A methionine, flanked by glycines on the neighbouring turns of its helix, stood out from the binding site on this phage protein from Lactobacillus johnsonii. A 63-residue minibinder laid two helices across that largely hydrophobic surface. All structures here were computed, so every effect on binding is a prediction rather than a measurement.

Target sequence: MTEQQKQVLTAIAGFMLSAAYKIDQIETENEEEKSDGVGMIVSGVTQLVERFGLDEDEMTAKAGIAIMLDTVFDNFDTEASNFMDKLRKNLKGEN

Starting binder, the initial baseline: MSLALDFVIGTLKYIEFQIKYYEKKLKESGDGDKEKIKKIISDLEEIKKEFEKMKKVLEELEQ

In silico complex, binder last:
Amino acid sequence: MTEQQKQVLTAIAGFMLSAAYKIDQIETENEEEKSDGVGMIVSGVTQLVERFGLDEDEMTAKAGIAIMLDTVFDNFDTEASNFMDKLRKNLKGEN
Amino acid sequence: MSLALDFVIGTLKYIEFQIKYYEKKLKESGDGDKEKIKKIISDLEEIKKEFEKMKKVLEELEQ
């Protein structure tokens, strides 16, 4: 895999994370189905990182940029951090 | 490479199911809720377009 291909995959994984964040923000009465869908996306991101040796710090930075661009004037950095903590707990299998 | 394509396709399917869910909810909602639900559908459609672009990029990389 070339460095350019690796950079493209890192960006794709970052956008998948930003999509999971945006979906998690949707107010719904079926939180379990939303949690399952978000978990599916996050699991896919984790497998991409492990399979291709992606730089997690760079991926997370790209996801944060994508999230901030959608919330440009709201400055929800705390919300993005809380979401990342929630993802980390789900990846470890902690309830 | 095909692993990444599989995840992008799976994510597109999930987004399409969510759009269908909110389209049904839009038909059932009262006027006060329609603006919120339309916003959700619009946001999901934008995410879908981005993943369709990613799908095309991944398909080209496999060639």

Serine in place of the binder's Glu46 left the modelled interaction about as strong as before. Neither side chain made steady contact with the target from this spot on the second helix, and the substitution was not kept.

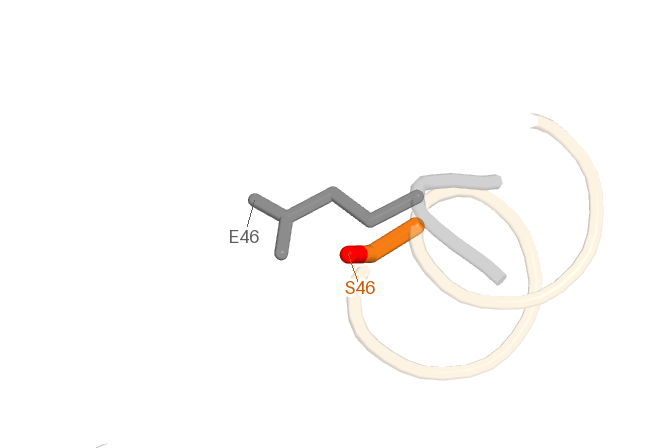
Serine in place of Glu46, with the old side chain gray and the new one orange; target residues, blue in close-ups, are too distant to appear. Each close-up shows one of several predicted models, with close polar atoms joined by dashes; the description keeps to bonds found in a majority of the models.

With valine in place of Leu3 and phenylalanine in place of Tyr14, the variant was expected to be a weaker binder. On the first helix, Leu3 had rested against the target's Leu48 and Arg51, and Tyr14 against its Ile23, Gly37 and Met40. The variant could not be placed reliably, so the effects of the shorter side chain and the missing hydroxyl remained unresolved.

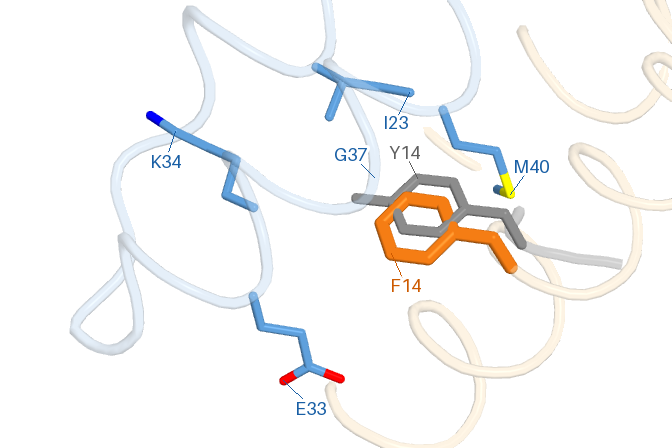
Phenylalanine in place of Tyr14, near target Ile23, Gly37 and Met40.

Leucine in place of Gln18, together with lysine in place of Val57, made the modelled interaction much weaker. Gln18 on the first helix had only grazed the target's Glu33, and Val57 on the second its Val8. No dependable pose emerged, and such light contacts did not explain the loss.

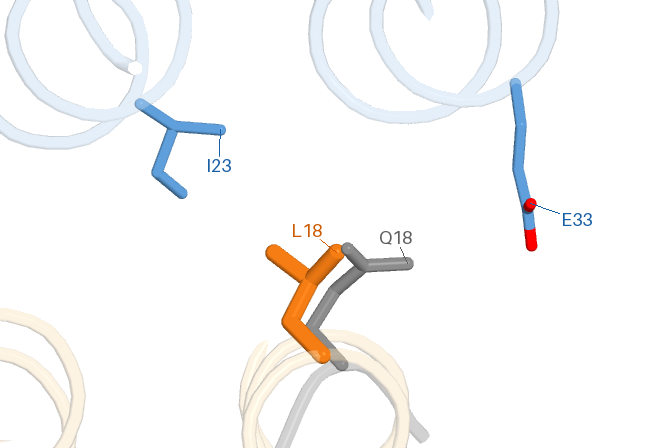
Leucine in place of Gln18, with target Ile23 and Glu33.

A variant with isoleucine in place of Met54 was expected to be a much weaker binder. Met54 had reached from the second helix to the target's Ile12 and Phe15, and without it the binder's placement became uncertain. Isoleucine is also hydrophobic, which suggested that methionine's flexible, unbranched shape mattered.

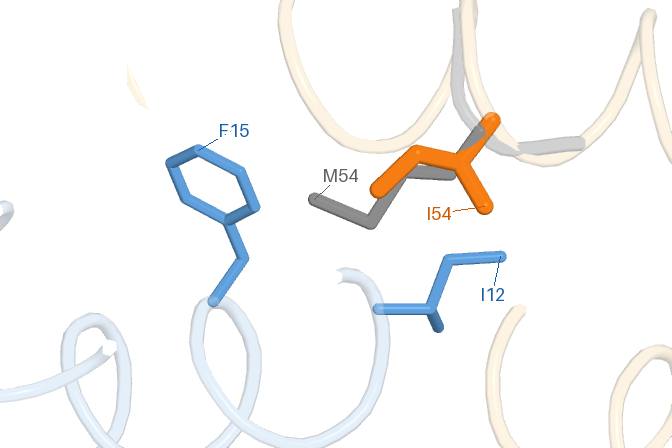
Isoleucine in place of Met54, laid onto the baseline pose beside target Ile12 and Phe15.

The modelled interaction, with proline in place of Leu3, got weaker. Leucine's packing against the target's Leu48 and Arg51 gave way to an unsettled pose. Proline has less reach and lacks a backbone amide hydrogen, so it may have reduced that packing or disturbed the start of the helix.

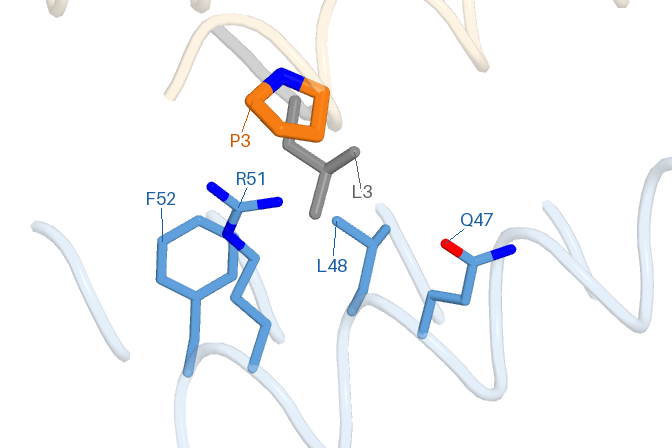
Proline in place of Leu3, near target Leu48 and Arg51.

Pairing phenylalanine in place of Tyr14 with arginine in place of Ile47 gave a much weaker modelled interaction and no trustworthy pose. Tyr14 had covered the target's Gly37 and Met40, while Ile47, on the second helix, had lain against its Lys22. Arginine may have been repelled by that lysine, though its effect was not isolated.

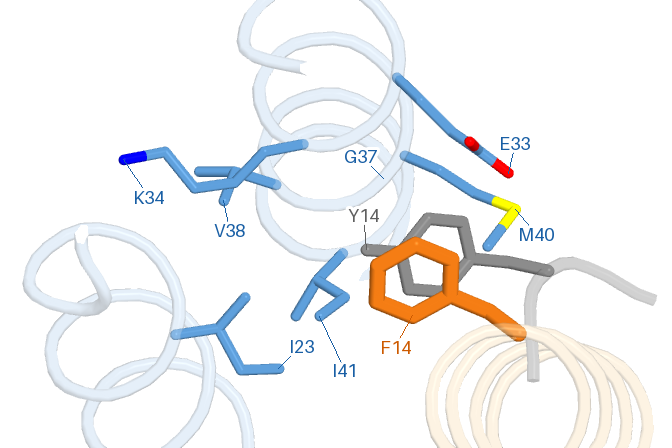
Phenylalanine in place of Tyr14, among target Ile23, Gly37, Met40 and Ile41.

With serine in place of Gly10 and tyrosine in place of Ile47, the design was expected to be a much weaker binder. Gly10, on the first helix, had just brushed the target's Met40, and Ile47 had met its Lys22. Both substitutions added bulk, so crowding at either was plausible, but the pose was too uncertain to tell.

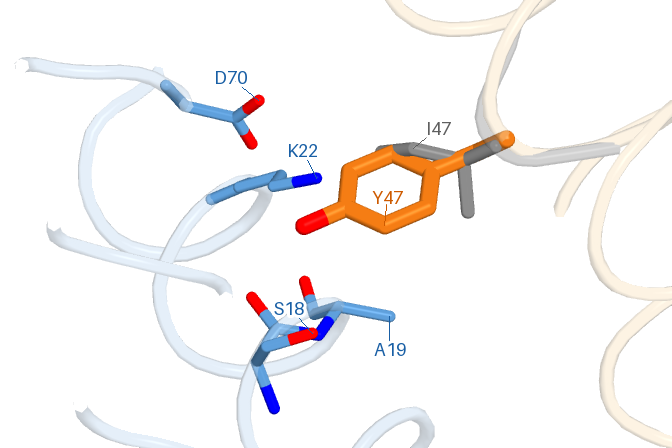
Tyrosine in place of Ile47, laid onto the baseline pose near target Ala19, Lys22 and Asp70.

Histidine in place of Phe7 came with methionine in place of Leu58, and the modelled interaction got much weaker. Phe7 had extended from the first helix over the target's Gly44, Gln47 and Leu48, while Leu58 on the second had touched its Ile12. Either patch could have suffered, as no clear arrangement formed.

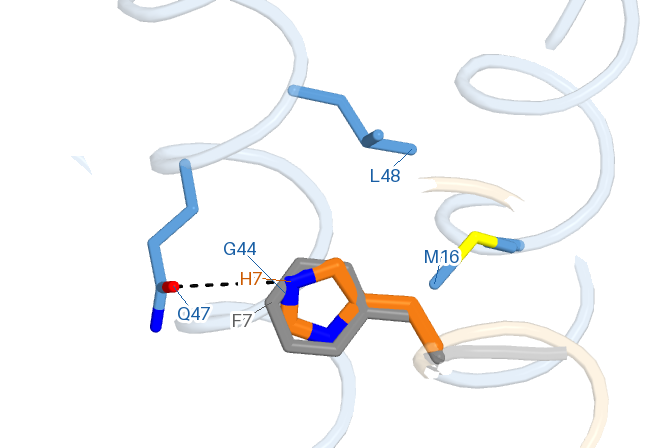
Histidine in place of Phe7, with target Met16, Gly44, Gln47 and Leu48.

Glutamine in place of Ile47 and glutamate in place of Leu58 produced what was expected to be a much weaker binder, without a reliable pose. Polar groups replaced the hydrocarbon that had met the target's Lys22 and Ile12. A charge beside Ile12 was probably costly, although the glutamine may also have contributed.

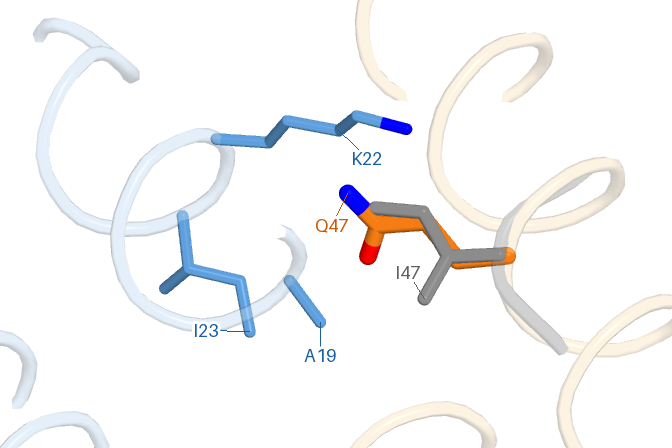
Glutamine in place of Ile47, laid onto the baseline pose by target Ala19, Lys22 and Ile23.

With serine in place of Thr11, the modelled interaction got much stronger, and this variant replaced the starting design as the baseline. The first-helix serine touched the target's Ile41, as threonine had. Elsewhere, the binder's Ile15 gained contact with target Ile23, its Asp43 met target Ile26, and its Tyr22 hydrogen-bonded to the backbone of target Glu29. The salt bridge from binder Lys36 to target Glu27 was lost. Removing a methyl group may have let the helices settle more favourably.

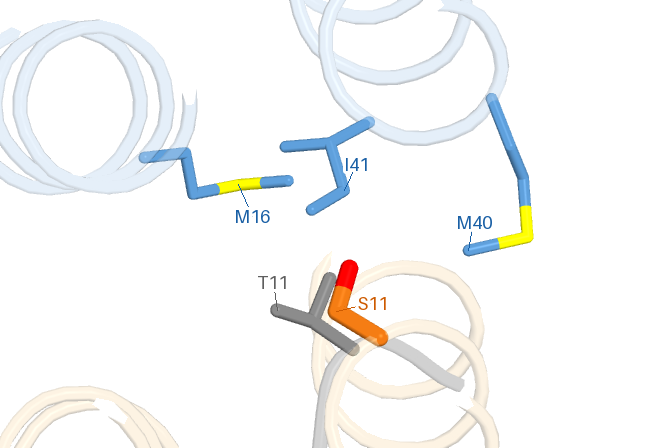
Serine in place of Thr11, with target Met16, Met40 and Ile41.

On that baseline, threonine in place of Val57 made no appreciable difference to predicted binding and was not kept. Valine had skimmed the target's Val8 and Ile12, and threonine sat against Ile12. Their similar shapes probably made them interchangeable at this edge.

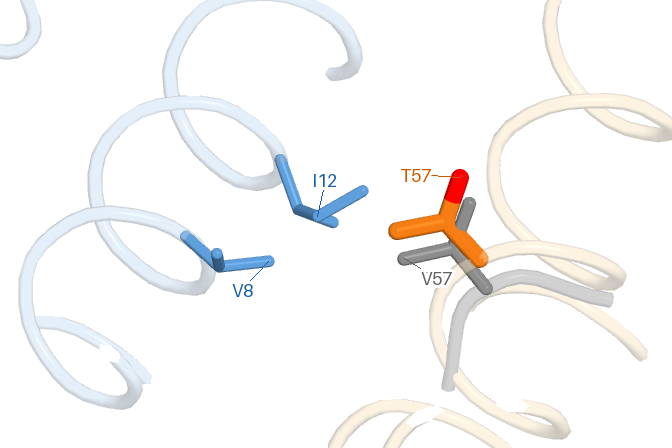
Threonine in place of Val57, beside target Val8 and Ile12.

Methionine in place of Ala4 made the modelled interaction much weaker. The alanine, early in the first helix, had nestled against the target's Leu48. The variant had no convincing placement, perhaps because a long side chain could not fit there.

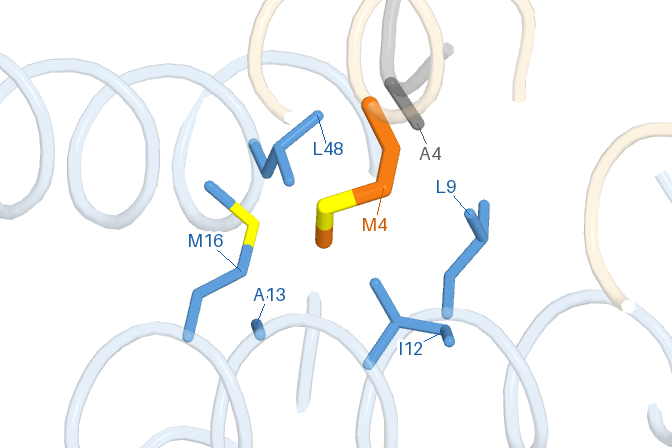
Methionine in place of Ala4, laid onto the baseline pose near target Leu9, Ile12, Met16 and Leu48.

A variant carrying tyrosine in place of Ala4 and methionine in place of Tyr22 was expected to be a much weaker binder. Its pose was unresolved, leaving two possible causes. Tyrosine added bulk where alanine had met the target's Leu48, and methionine lacked the hydroxyl that Tyr22 could offer the backbone of target Glu29.

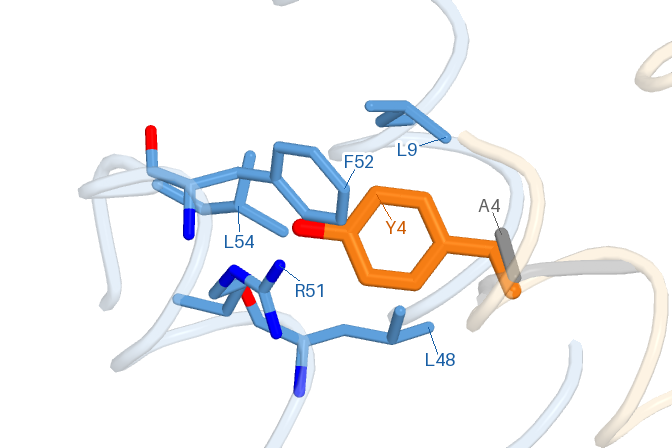
Tyrosine in place of Ala4, laid onto the baseline pose near target Leu9, Leu48 and Phe52.

Asparagine in place of Phe7 left predicted binding roughly unchanged, and phenylalanine stayed. Asparagine retained contact with the target's Gly44 but not its Gln47 or Leu48, and the binder's Ser11 and Ile15 lost their packing. New contacts may have compensated: binder Leu3 reached target Gln47, and binder Tyr21 hydrogen-bonded to target Glu29.

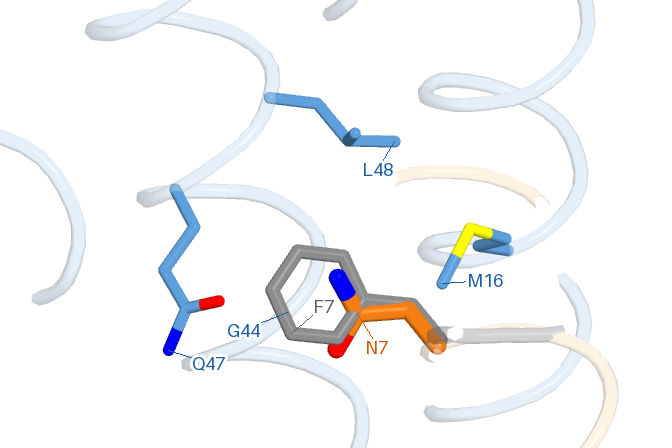
Asparagine in place of Phe7, with target Met16, Gly44, Gln47 and Leu48.

With tryptophan in place of Tyr14 and isoleucine in place of Phe51, the variant was expected to be a stronger binder and became the baseline. Tyrosine had by then covered only the target's Gly37 and Met40; tryptophan also reached its Ile23 and Lys34 and hydrogen-bonded to its Glu33. On the second helix, Ile51 kept contact with the target's Met16 and Ala19 but gave up its Ile41. The binder's Phe7 traded target Gln47 for Met16, Ile41 and Val45, while binder Ser11 and Ile15 lost their packing. A broad ring plausibly suited the space over a glycine, but neither substitution could be credited alone.

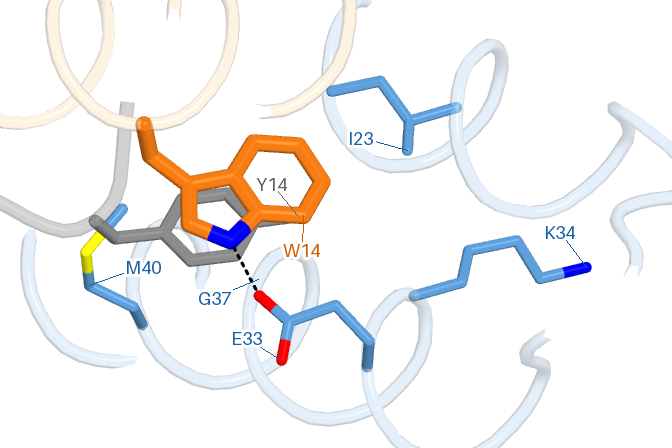
Tryptophan in place of Tyr14, with target Ile23, Glu33, Lys34, Gly37 and Met40.

Serine in place of Trp14 made the modelled interaction much weaker. The ring's packing and hydrogen bond disappeared, leaving a glancing contact with the target's Met40, and the binder lay in a different pose. Tryptophan had apparently served as an anchor.

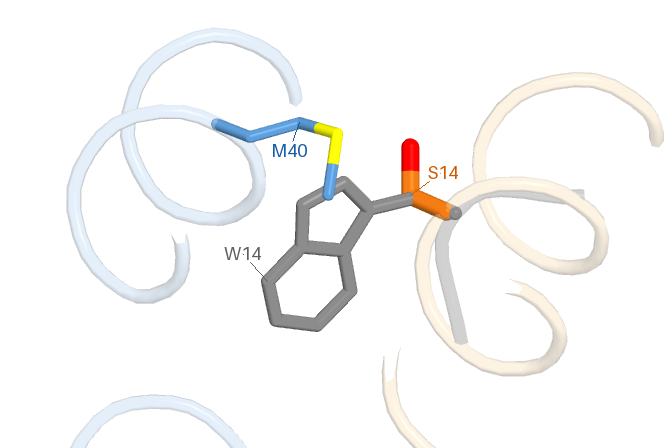
Serine in place of Trp14 near target Met40, with the old binder laid onto the new pose.

When serine in place of Trp14 was combined with valine in place of Leu61, the result was expected to be a much weaker binder, with no settled pose. Leu61, at the end of the second helix, had scarcely reached the target's Val8. Losing the tryptophan was probably enough to explain the outcome.

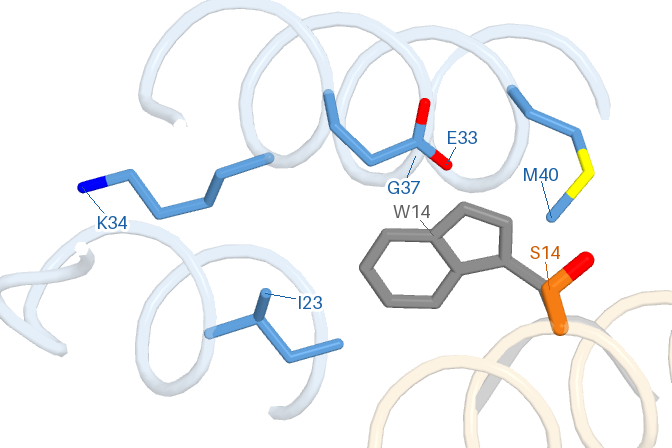
Serine in place of Trp14, laid onto the baseline pose near target Ile23, Glu33, Gly37 and Met40.

With tyrosine in place of Met54, the modelled interaction got much weaker. Methionine had fitted against the target's Ile12, Phe15 and Met16, whereas tyrosine exchanged Met16 for target Val8 as the pose shifted. The binder's Met1, Ala4 and Val8 gained contacts, but its Leu3 and Ala4 left target Leu48 and its Phe7 left target Ile41. The rigid ring seemed to fit only by displacing the binder.

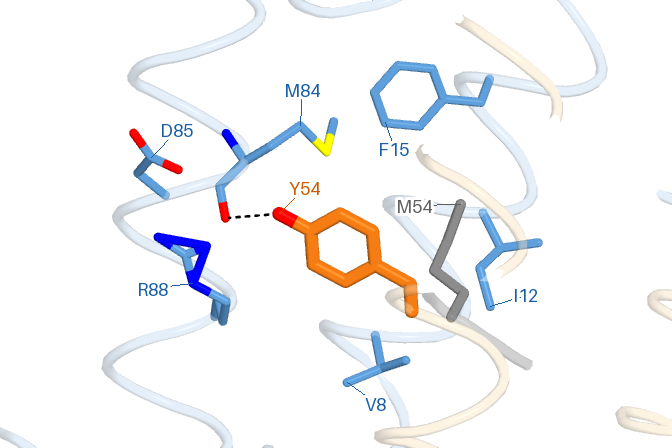
Tyrosine in place of Met54 near target Val8, Ile12 and Phe15, with the old binder laid onto the new pose.

The best design overall carried serine in place of Thr11, tryptophan in place of Tyr14 and isoleucine in place of Phe51. Its interface was modelled with confidence, and it was expected to be a much stronger binder than the starting design.

Final binder: MSLALDFVIGSLKWIEFQIKYYEKKLKESGDGDKEKIKKIISDLEEIKKEIEKMKKVLEELEQ

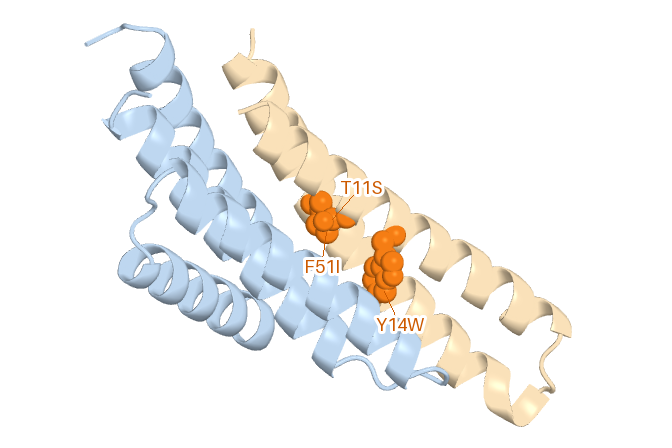
The whole final complex, with the target pale blue, the binder pale orange and the substituted side chains as orange spheres.

The predictions favored a large aromatic hydrogen-bond donor at binder position 14, over the target's Gly37 and Met40 and within reach of its Glu33, and a flexible methionine at 54 against the target's Ile12, Phe15 and Met16. They preferred small side chains at binder positions 4 and 11, namely alanine and serine. Leucines at 3 and 58 and isoleucines at 47 and 51 supplied further packing, though the evidence for these came mostly from paired substitutions. Phe7 packed broadly, yet asparagine had matched it on an earlier baseline. The substitutions to avoid were those that added bulk at 4, put proline at 3, removed the ring at 14, or brought branching or a ring to 54, and, less certainly, those that put polar or charged groups at 47 and 58.